# Mutating an antibody Fv against ribosomal protein uL23

Our target is uL23, a protein of the bacterial large ribosomal subunit that sits near the exit of the peptide tunnel. The site joins a stretch near its N-terminus, part of a helix and the C-terminal tail.

The target sequence: MINDHRILRGPLLTEKANIQLDVDGKVVFKVDPKANKIEIKKAVEKMFDVKVKHVHTTNMHGKQKRVGRFTGFTNDWKKAYVTLSEGEINFADQL

The starting Fv: VH: QVQLKESGPGILQPSQTLSLTCSFSGFSLDESGVTISWIRQPSGKGLEWLAHIMWGDFEAYNPSLKSRLKISKDTSNNQVFLKITSVDTADTATYYCVQTRLAYWGQGTSVTVSS VL: DIVLTQSPGSLAVSLGQRATISCRASESLKFKNHNALHWYQQKPGQPPKLLIYRASNRASGIPDRFSGSGSRTDFTLTINPVEADDVATYYCQQSRKLPWTFGAGTKLEIK

Predicted complex (target, then binder):
Amino acid sequence: MINDHRILRGPLLTEKANIQLDVDGKVVFKVDPKANKIEIKKAVEKMFDVKVKHVHTTNMHGKQKRVGRFTGFTNDWKKAYVTLSEGEINFADQL
Amino acid sequence: QVQLKESGPGILQPSQTLSLTCSFSGFSLDESGVTISWIRQPSGKGLEWLAHIMWGDFEAYNPSLKSRLKISKDTSNNQVFLKITSVDTADTATYYCVQTRLAYWGQGTSVTVSS
Amino acid sequence: DIVLTQSPGSLAVSLGQRATISCRASESLKFKNHNALHWYQQKPGQPPKLLIYRASNRASGIPDRFSGSGSRTDFTLTINPVEADDVATYYCQQSRKLPWTFGAGTKLEIK
């Protein structure tokens, strides 16, 4: 069952890369680091009414950032490369 | 019940930074598909989309203003913020926050950049 | 950017008559089984109010005298019959691509 914990944390959109990936049937998401490929597939299919061919994931390190004179790290996260077999996704259409 | 309310400084001088706050209720930014946008309207003129923040960390900006805009969020306090740097008189407008999934608009906050 | 061209810029219509407002997009707004074109009504001193979403669906609480039609690049908002409460400016808006863009607006007046 796809849960309400917001497995999909948002798309990873650069102007160039993600537009081309979407055209090729690949879309990149930031996801919950505890989410597995099956959960990610189900979340994408449910949210966007598409069919997912496969999911590839990569764990990503937190980035160093500075707050005043102190340095810290952002949280780790997971990148999901989602290949669509059917349909397309439009991140602009929120209605 | 979805509600949004904008707050801002009312009046600024050129070169200052405009800071706007959207306080909302009836939904969470952590909900999948939720988007908060900032849209502005100069008096007697049309509407211009400025930026939005989607669930998660995705931010998008109007390219014509991108270098001056920063959208951010405080999910735990149900707030979204917009900063516009280096304002001038062309930034005088009513500023709206909008939950576009359900098309709910705040009442708007008037901002005047006086010379 | 997708340009939305509204026509006319203003119109005056007698009470009880039909008002027709056009919106033309510089590229197709079709996505899957719908068109990402929306219509808003704005009265002075108020925020815009959603009337029609996805070209032809009335938003909650909108009377059936408001209707939308069209597809791809050519869209129409129809108000029939026009009532006094309809005096406002009407905007189309597209959500097919970022940045979201609006038409310049059409003022409706009663003659």

Nothing here comes from the lab: the structures are models, and every change in binding is a computed estimate. Numbering runs sequentially along each chain. Binder residues carry VH or VL, and all others belong to the target.

At the start, CDR-H2 lies against target Leu8 through Pro11, Leu13 and Met47, while VL holds the tail from Glu88 to Leu95. We compare each mutant with the reference, meaning the best design so far.

## VH Phe58→Ser and VL Lys32→Arg

VH Phe58 rests on Pro11 and Leu13, and VL Lys32 hydrogen-bonds to the backbones of Phe48 and Glu88. The mutant ranks about level with the start, which remains our reference. The model cannot place it reliably, so we learn little about either new side chain.

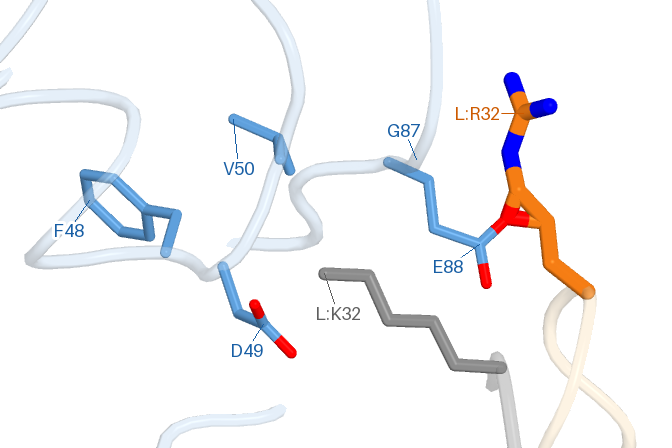
VL Lys32→Arg near target Phe48 and Glu88, with the old side chain gray, the new one orange and target residues blue. In every panel, a dashed line is a polar contact in that particular model; only those that persist from model to model count as bonds in the text.

## VH Trp55→Phe and VL Pro99→Arg

In CDR-H2, VH Trp55 hydrogen-bonds to the Leu8 backbone and lies against Arg9, Gly10, Pro11 and Met47. VL Pro99, in CDR-L3, has no consistent contact.

Predicted binding is stronger, and both mutations enter the reference. The pose shifts, and VH Phe55 reaches Phe29, Phe48 and Phe91 as well as Leu8, Gly10, Pro11 and Met47. The smaller ring plausibly nests better in this hydrophobic pocket. VL Arg99 makes no lasting contact, though we cannot exclude an indirect contribution.

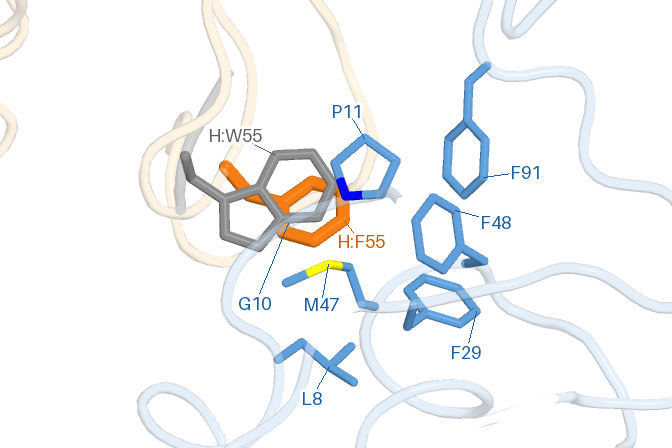
VH Trp55→Phe among target Leu8, Pro11, Phe29, Met47, Phe48 and Phe91.

## VH Phe55→Leu and VL Arg54→Pro

VH Phe55 fills that pocket, while VL Arg54, in CDR-L2, forms a salt bridge with Asp93 and leans on Leu95. This mutant ranks lower, and we keep the reference. VH Leu55 retains only Met47, and VL Pro54 loses hold of the tail. Either loss could account for the drop.

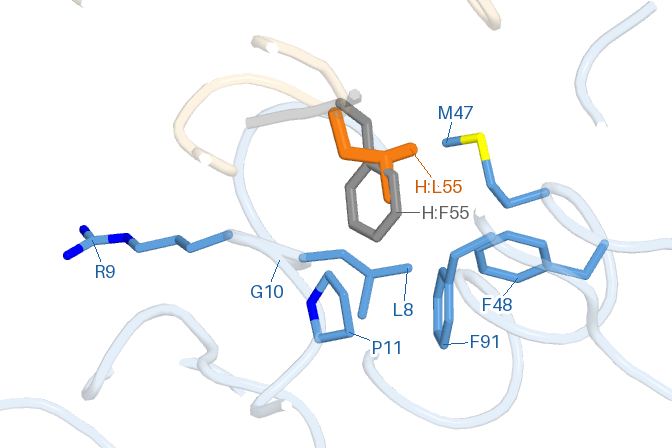
VH Phe55→Leu beside target Leu8, Pro11, Met47, Phe48 and Phe91.

## VH Ala60→Leu and VH Thr100→Ser

VH Ala60 has no regular partner, and VH Thr100, in CDR-H3, just brushes Gln94 and Leu95. The pair comes out ahead in the prediction and becomes the reference.

VH Ser100 makes two kinds of hydrogen bond to Gln94, backbone to backbone and through a side chain. Shedding threonine's methyl may let the tail approach more closely. VH Leu60 has no settled contact here, but its share is not tested separately.

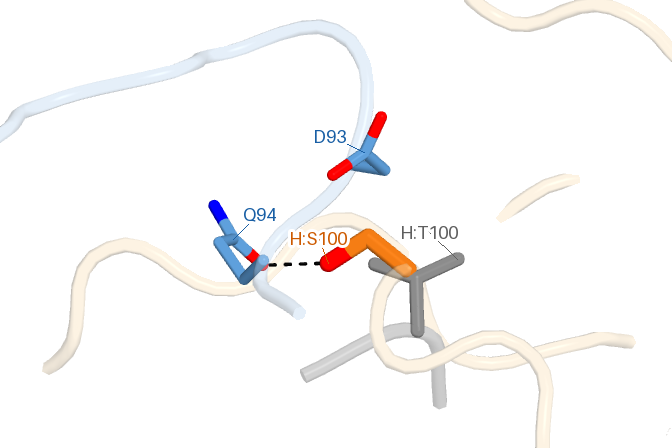
VH Thr100→Ser next to target Asp93 and Gln94.

## VH Phe55→Leu and VH Ser100→Thr

These mutations involve the pocket ring and the serine bonded to Gln94. Computed binding goes down sharply, so neither is kept. VH Leu55 misses Phe29, Phe48 and Phe91, and VH Thr100 still hydrogen-bonds to Gln94 but loses the backbone pairing. Loosening both parts of the site at once probably explains the size of the fall.

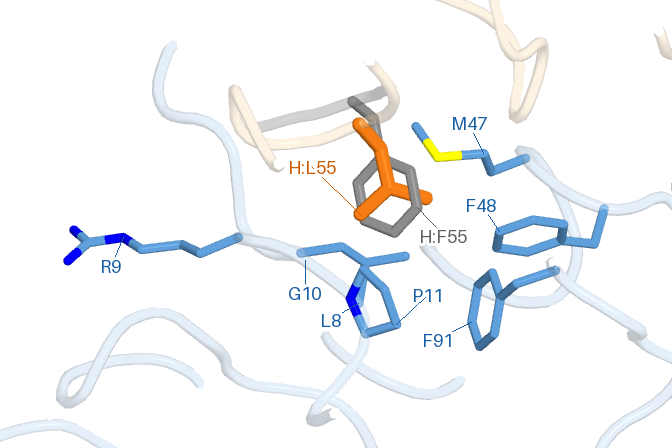
VH Phe55→Leu with target Leu8, Gly10, Pro11, Met47, Phe48 and Phe91.

## VH Ser32→Ala and VH Arg101→Phe

VH Ser32, in CDR-H1, grazes Met47, and VH Arg101 lies along Gln94. By the model, this mutant is less likely to bind, and we set it aside. VH Ala32 still only grazes Met47. VH Phe101 turns to Leu95, while VH Leu102 loses that residue and VH Ser100 loses its backbone bond to Gln94. The ring may disturb how CDR-H3 holds the tail.

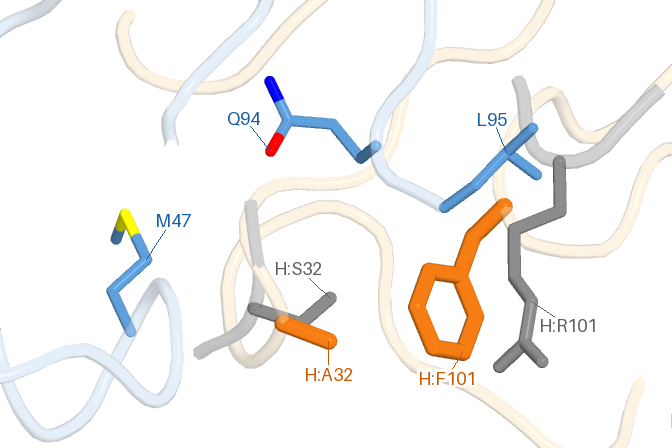
VH Arg101→Phe and VH Ser32→Ala with target Met47, Gln94 and Leu95.

## VH Ser32→Gly and VH Phe55→Ser

Here we pair the marginal Met47 contact of VH Ser32 with the extensive ones of VH Phe55. The mutant ranks far lower and is dropped. No dependable pose emerges, so we can only infer that a small polar serine leaves the hydrophobic pocket empty, and that glycine may loosen CDR-H1.

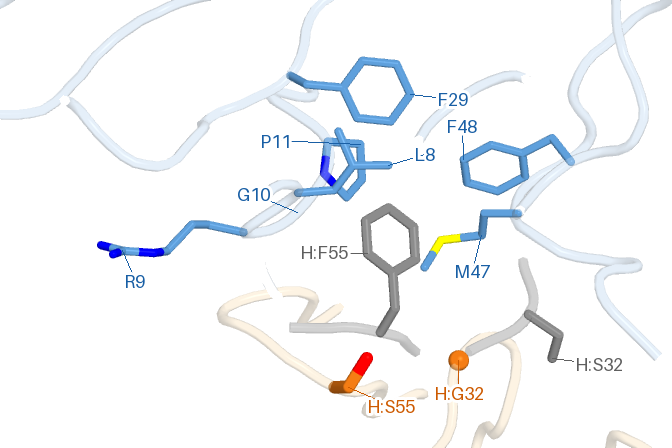
VH Phe55→Ser and VH Ser32→Gly near target Leu8, Pro11, Phe29, Met47 and Phe48.

## VH Ser32→Glu and VH Phe55→Trp

Again we start from VH Ser32 at the edge of Met47 and VH Phe55 in the pocket. Predicted binding is much weaker, and the reference stands.

VH Trp55 hydrogen-bonds to the Arg9 backbone but misses Leu8, Phe29 and Phe48, and nearby VH Asp57 loses its backbone bond to Arg9. The larger ring may fit awkwardly. VH Glu32 also brings a charge against nonpolar Met47, which could add to the cost.

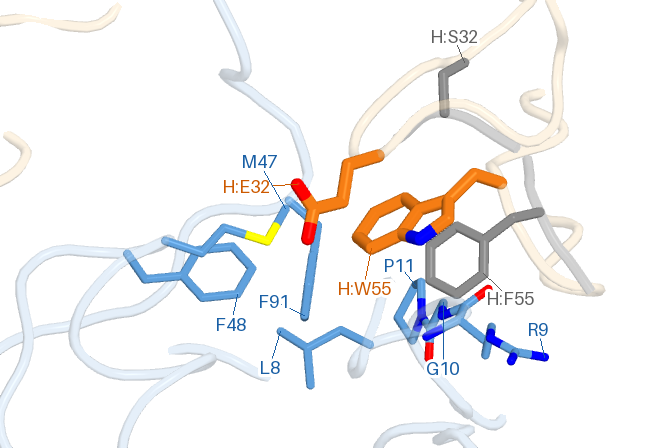
VH Phe55→Trp and VH Ser32→Glu near target Arg9, Pro11, Met47 and Phe91, with the old binder laid onto the new pose.

## VL Lys32→Gly and VL Leu98→Tyr

In this reference VL Lys32 has no stable partner, while VL Leu98 sits against Leu13, Phe91 and Ala92. The mutant comes out behind in the prediction and goes no further. VL Tyr98 meets the same residues, and VL Gly32 skims Glu88, so the contacts do not explain the result.

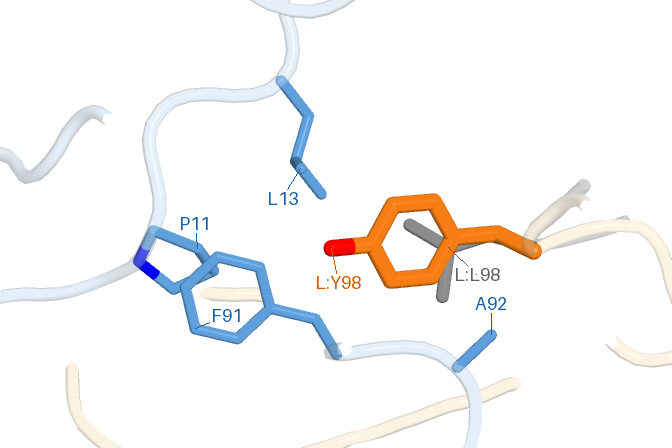
VL Leu98→Tyr among target Pro11, Leu13, Phe91 and Ala92.

## VH Glu31→Met and VL Lys97→Gly

Both old residues are peripheral, VH Glu31 brushing Met47 and VL Lys97 brushing Ala92. Computed binding goes up, and we carry both mutations forward.

VH Met31 remains peripheral. VL Gly97 now lies lightly against Ala17, Asn18 and Ile19 as well as Ala92, so removing the side chain may let CDR-L3 settle toward that target loop. Losing a charge beside Met47 could also help, and we cannot divide the credit.

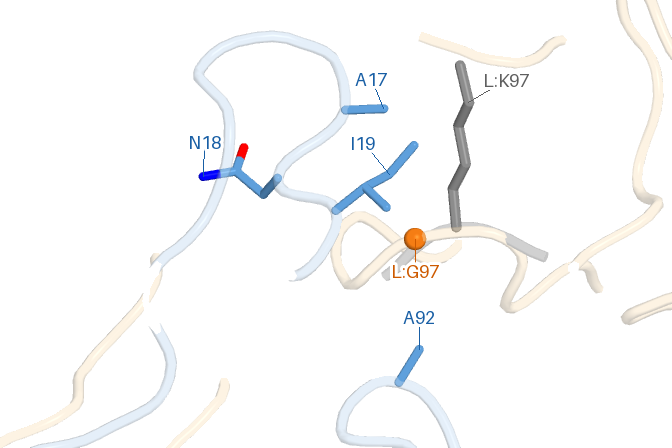
VL Lys97→Gly beside target Ala17, Asn18, Ile19 and Ala92.

## VH Phe55→Ile and VL Leu98→Trp

VH Phe55 occupies the pocket, and VL Leu98 now touches Leu13 and Ala92 and pairs backbones with Asn18. This mutant falls far behind in the prediction and is not kept. VH Ile55 reaches only Met47, and VL Trp98 only Leu13. Branched isoleucine seems a poor substitute for a flat ring, and tryptophan may be too bulky beside Asn18.

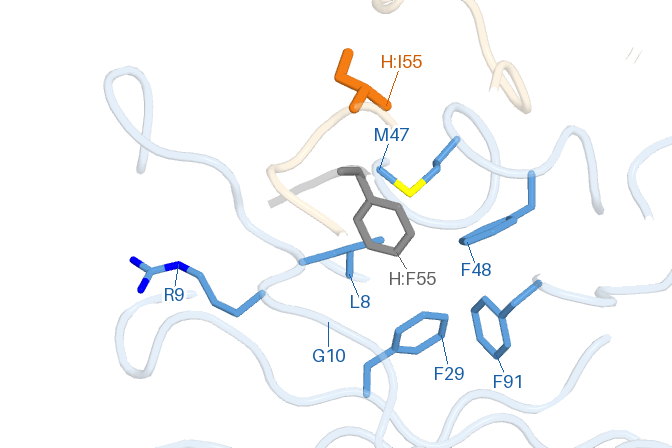
VH Phe55→Ile near target Leu8, Phe29, Met47, Phe48 and Phe91.

## VH Gly33→Asn and VH Phe58→His

The backbone of VH Gly33 hydrogen-bonds to Gln94, and VH Phe58 covers Pro11 and Leu13. The mutant ranks lower, leaving the reference unchanged.

VH Asn33 keeps its backbone bond and adds contacts with Met47 and Phe48. However, VH His58 loses Leu13, and VH Asp57 loses its bond to Arg9. A more polar ring may suit this patch less well, and added contacts elsewhere need not compensate.

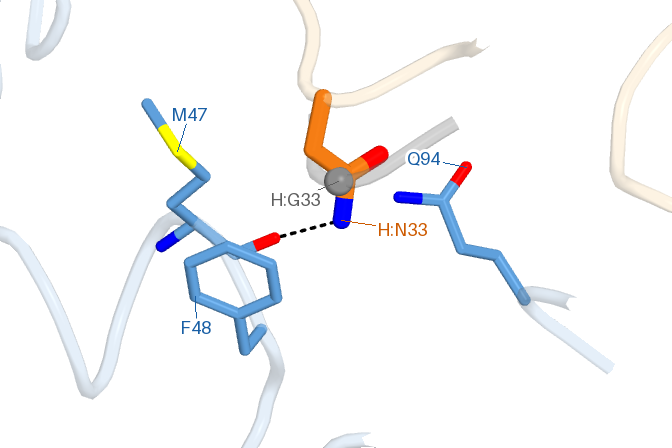
VH Gly33→Asn with target Met47, Phe48 and Gln94.

## VH Phe55→Leu and VH Asp57→Tyr

VH Phe55 sits in the pocket, and nearby VH Asp57 pairs its backbone with Arg9. By the model, the mutant is much less likely to bind, so we discard it. The pose shifts: VH Leu55 holds only Met47 and Phe48, VH Tyr57 lies against His5, and VH Phe58 leaves Leu13. CDR-H2 appears to have slipped from its seat.

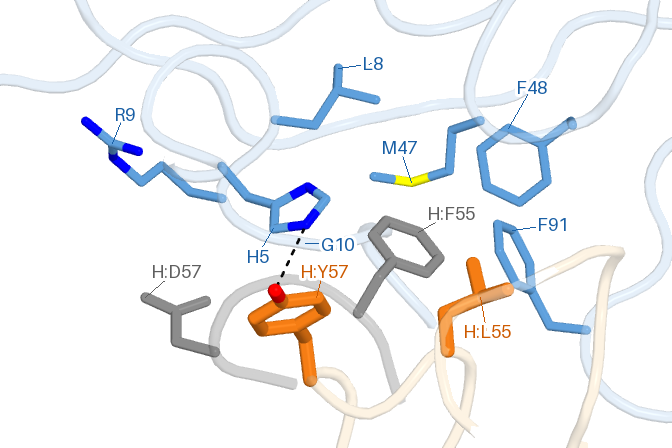
VH Phe55→Leu and VH Asp57→Tyr near target His5, Arg9, Met47 and Phe48.

## VH Gly56→Leu and VH Ser100→Lys

VH Gly56 passes lightly over Arg6, Leu8 and Arg9, while VH Ser100 lies against Gln94, backbone bonded to backbone. Computed binding drops steeply, and the reference stays.

VH Leu56 presses on Leu8 and Arg9, but VH Phe55 loses Phe29 and VH Asp57 loses its Arg9 bond. VH Lys100 hardly reaches the tail. Both positions probably have little room for a large side chain.

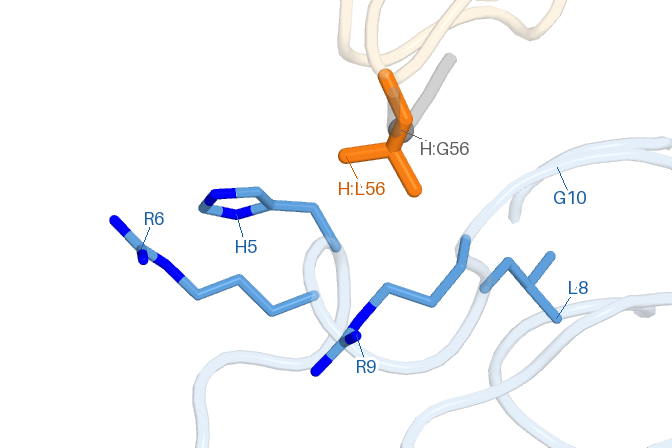
VH Gly56→Leu beside target His5, Arg6, Leu8, Arg9 and Gly10.

## VH Asp30→Gln and VH Met54→Val

VH Asp30 grazes Met47, and VH Met54 contacts Pro11 and Phe91. Predicted binding is weaker, so neither mutation stays. VH Gln30 gains a hydrogen bond to the Leu8 backbone, and VH Val54 keeps both partners. Yet VH Asp57 loses Arg9, VH Phe58 loses Pro11 and VH Leu60 loses a contact it has acquired with Asn18, suggesting that CDR-H2 sits less snugly.

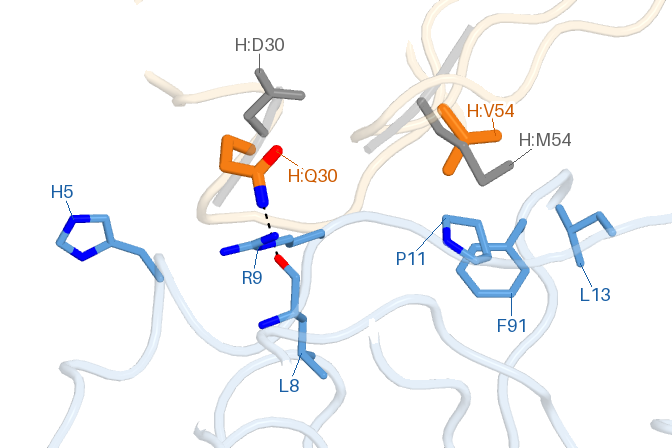
VH Met54→Val and VH Asp30→Gln near target Leu8, Pro11 and Phe91, with the old binder laid onto the new pose.

## VL Tyr53→Phe and VL Ser95→Ile

The framework residue VL Tyr53 rests on target Leu95. VL Ser95, in CDR-L3, touches Ala92 and hydrogen-bonds to Asp93. This pair ranks below the reference and is left out.

VL Phe53 preserves its contact. VL Ile95 still touches Asp93 but has no hydroxyl to offer it, and VL Trp100 loses its bond to the Ala92 backbone. Those polar losses are the likelier cause.

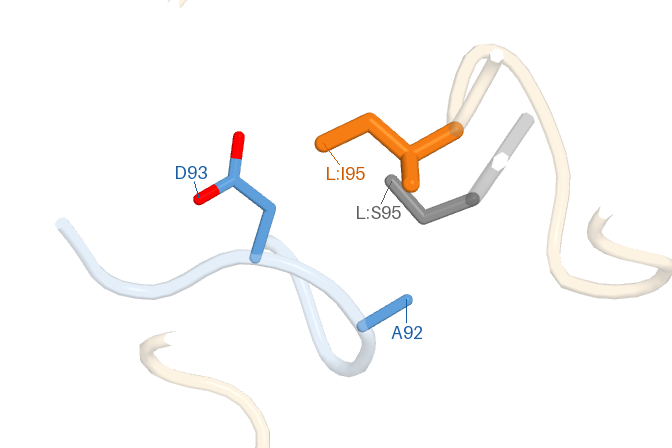
VL Ser95→Ile next to target Ala92 and Asp93.

## VH Phe55→Trp and VH Phe58→Met

One ring fills the pocket, and the other covers Pro11 and Leu13. The mutant ranks much lower, and we retain both phenylalanines. The new side chains keep nearly all the old partners, so their own contacts say little about why. Around them, VH Met54 loses Pro11, VH Asp57 loses Arg9 and VH Leu60 loses Asn18, perhaps because the loop moves to accommodate tryptophan.

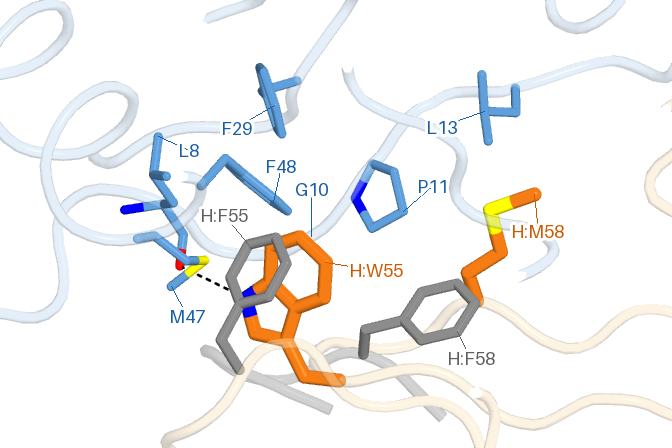
VH Phe55→Trp and VH Phe58→Met among target Pro11, Leu13, Phe29, Met47 and Phe48.

## VH Asp57→Gly and VL Arg54→Tyr

VH Asp57 supplies the backbone bond to Arg9, and VL Arg54 pairs with Asp93 and touches Leu95. Computed binding goes down, and the reference holds. VH Gly57 makes no persistent contact, possibly because the loop is more flexible. VL Tyr54 keeps both partners, but a neutral hydrogen bond replaces the salt bridge. Either change may be responsible.

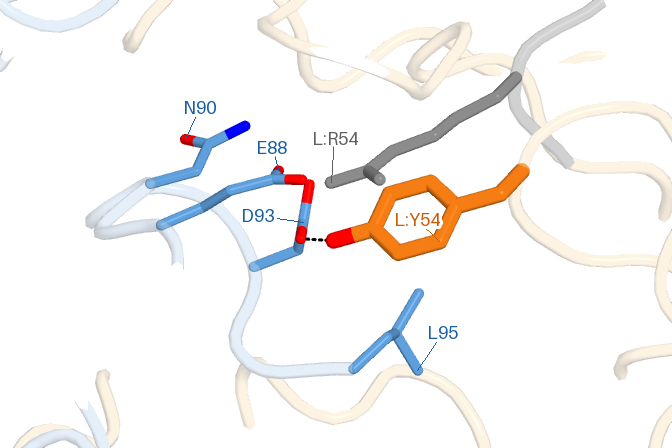
VL Arg54→Tyr with target Glu88, Asn90, Asp93 and Leu95.

## The resulting design and the target's preferences

The best design carries VH Glu31→Met, Trp55→Phe, Ala60→Leu and Thr100→Ser, together with VL Lys97→Gly and Pro99→Arg. It ranks far above the start, although its modelled interface is only moderately confident.

Its sequence: VH: QVQLKESGPGILQPSQTLSLTCSFSGFSLDMSGVTISWIRQPSGKGLEWLAHIMFGDFELYNPSLKSRLKISKDTSNNQVFLKITSVDTADTATYYCVQSRLAYWGQGTSVTVSS VL: DIVLTQSPGSLAVSLGQRATISCRASESLKFKNHNALHWYQQKPGQPPKLLIYRASNRASGIPDRFSGSGSRTDFTLTINPVEADDVATYYCQQSRGLRWTFGAGTKLEIK

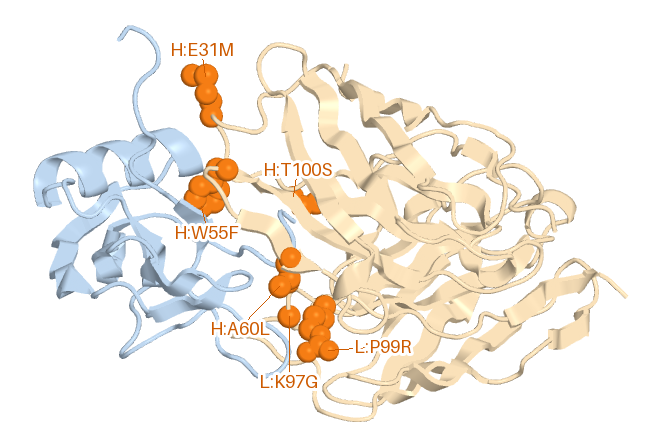
The whole final complex, with the target pale blue, the binder pale orange and side chains that differ from the start as orange spheres.

So what does uL23 want? Our mutations come in pairs, which makes each individual preference an inference. Most clearly, the predictions favor phenylalanine at VH 55, in the pocket lined by Leu8, Pro11, Phe29, Met47, Phe48 and Phe91. Every mutant replacing it with leucine, isoleucine, serine or tryptophan ranks lower. Around it, they favor hydrophobic VH Met54 and VH Phe58 over Pro11, a compact VH Gly56, and VH Asp57 with its backbone bonded to Arg9.

Along the tail, they favor small polar side chains where the chains come close, with VH Ser100 at Gln94 and VL Ser95 at Asp93. They also favor VH Arg101 along Gln94 and the positive charge of VL Arg54 facing Asp93. Near Asn18, they favor VL Gly97 followed by a medium-sized hydrophobic residue, VL Leu98.

What the predictions disfavor is bulk at VH 56, VH 100 or VL 95, a large ring at VL 98, and new peripheral contacts that come at the expense of the pocket or the backbone bonds to Arg9 and Gln94.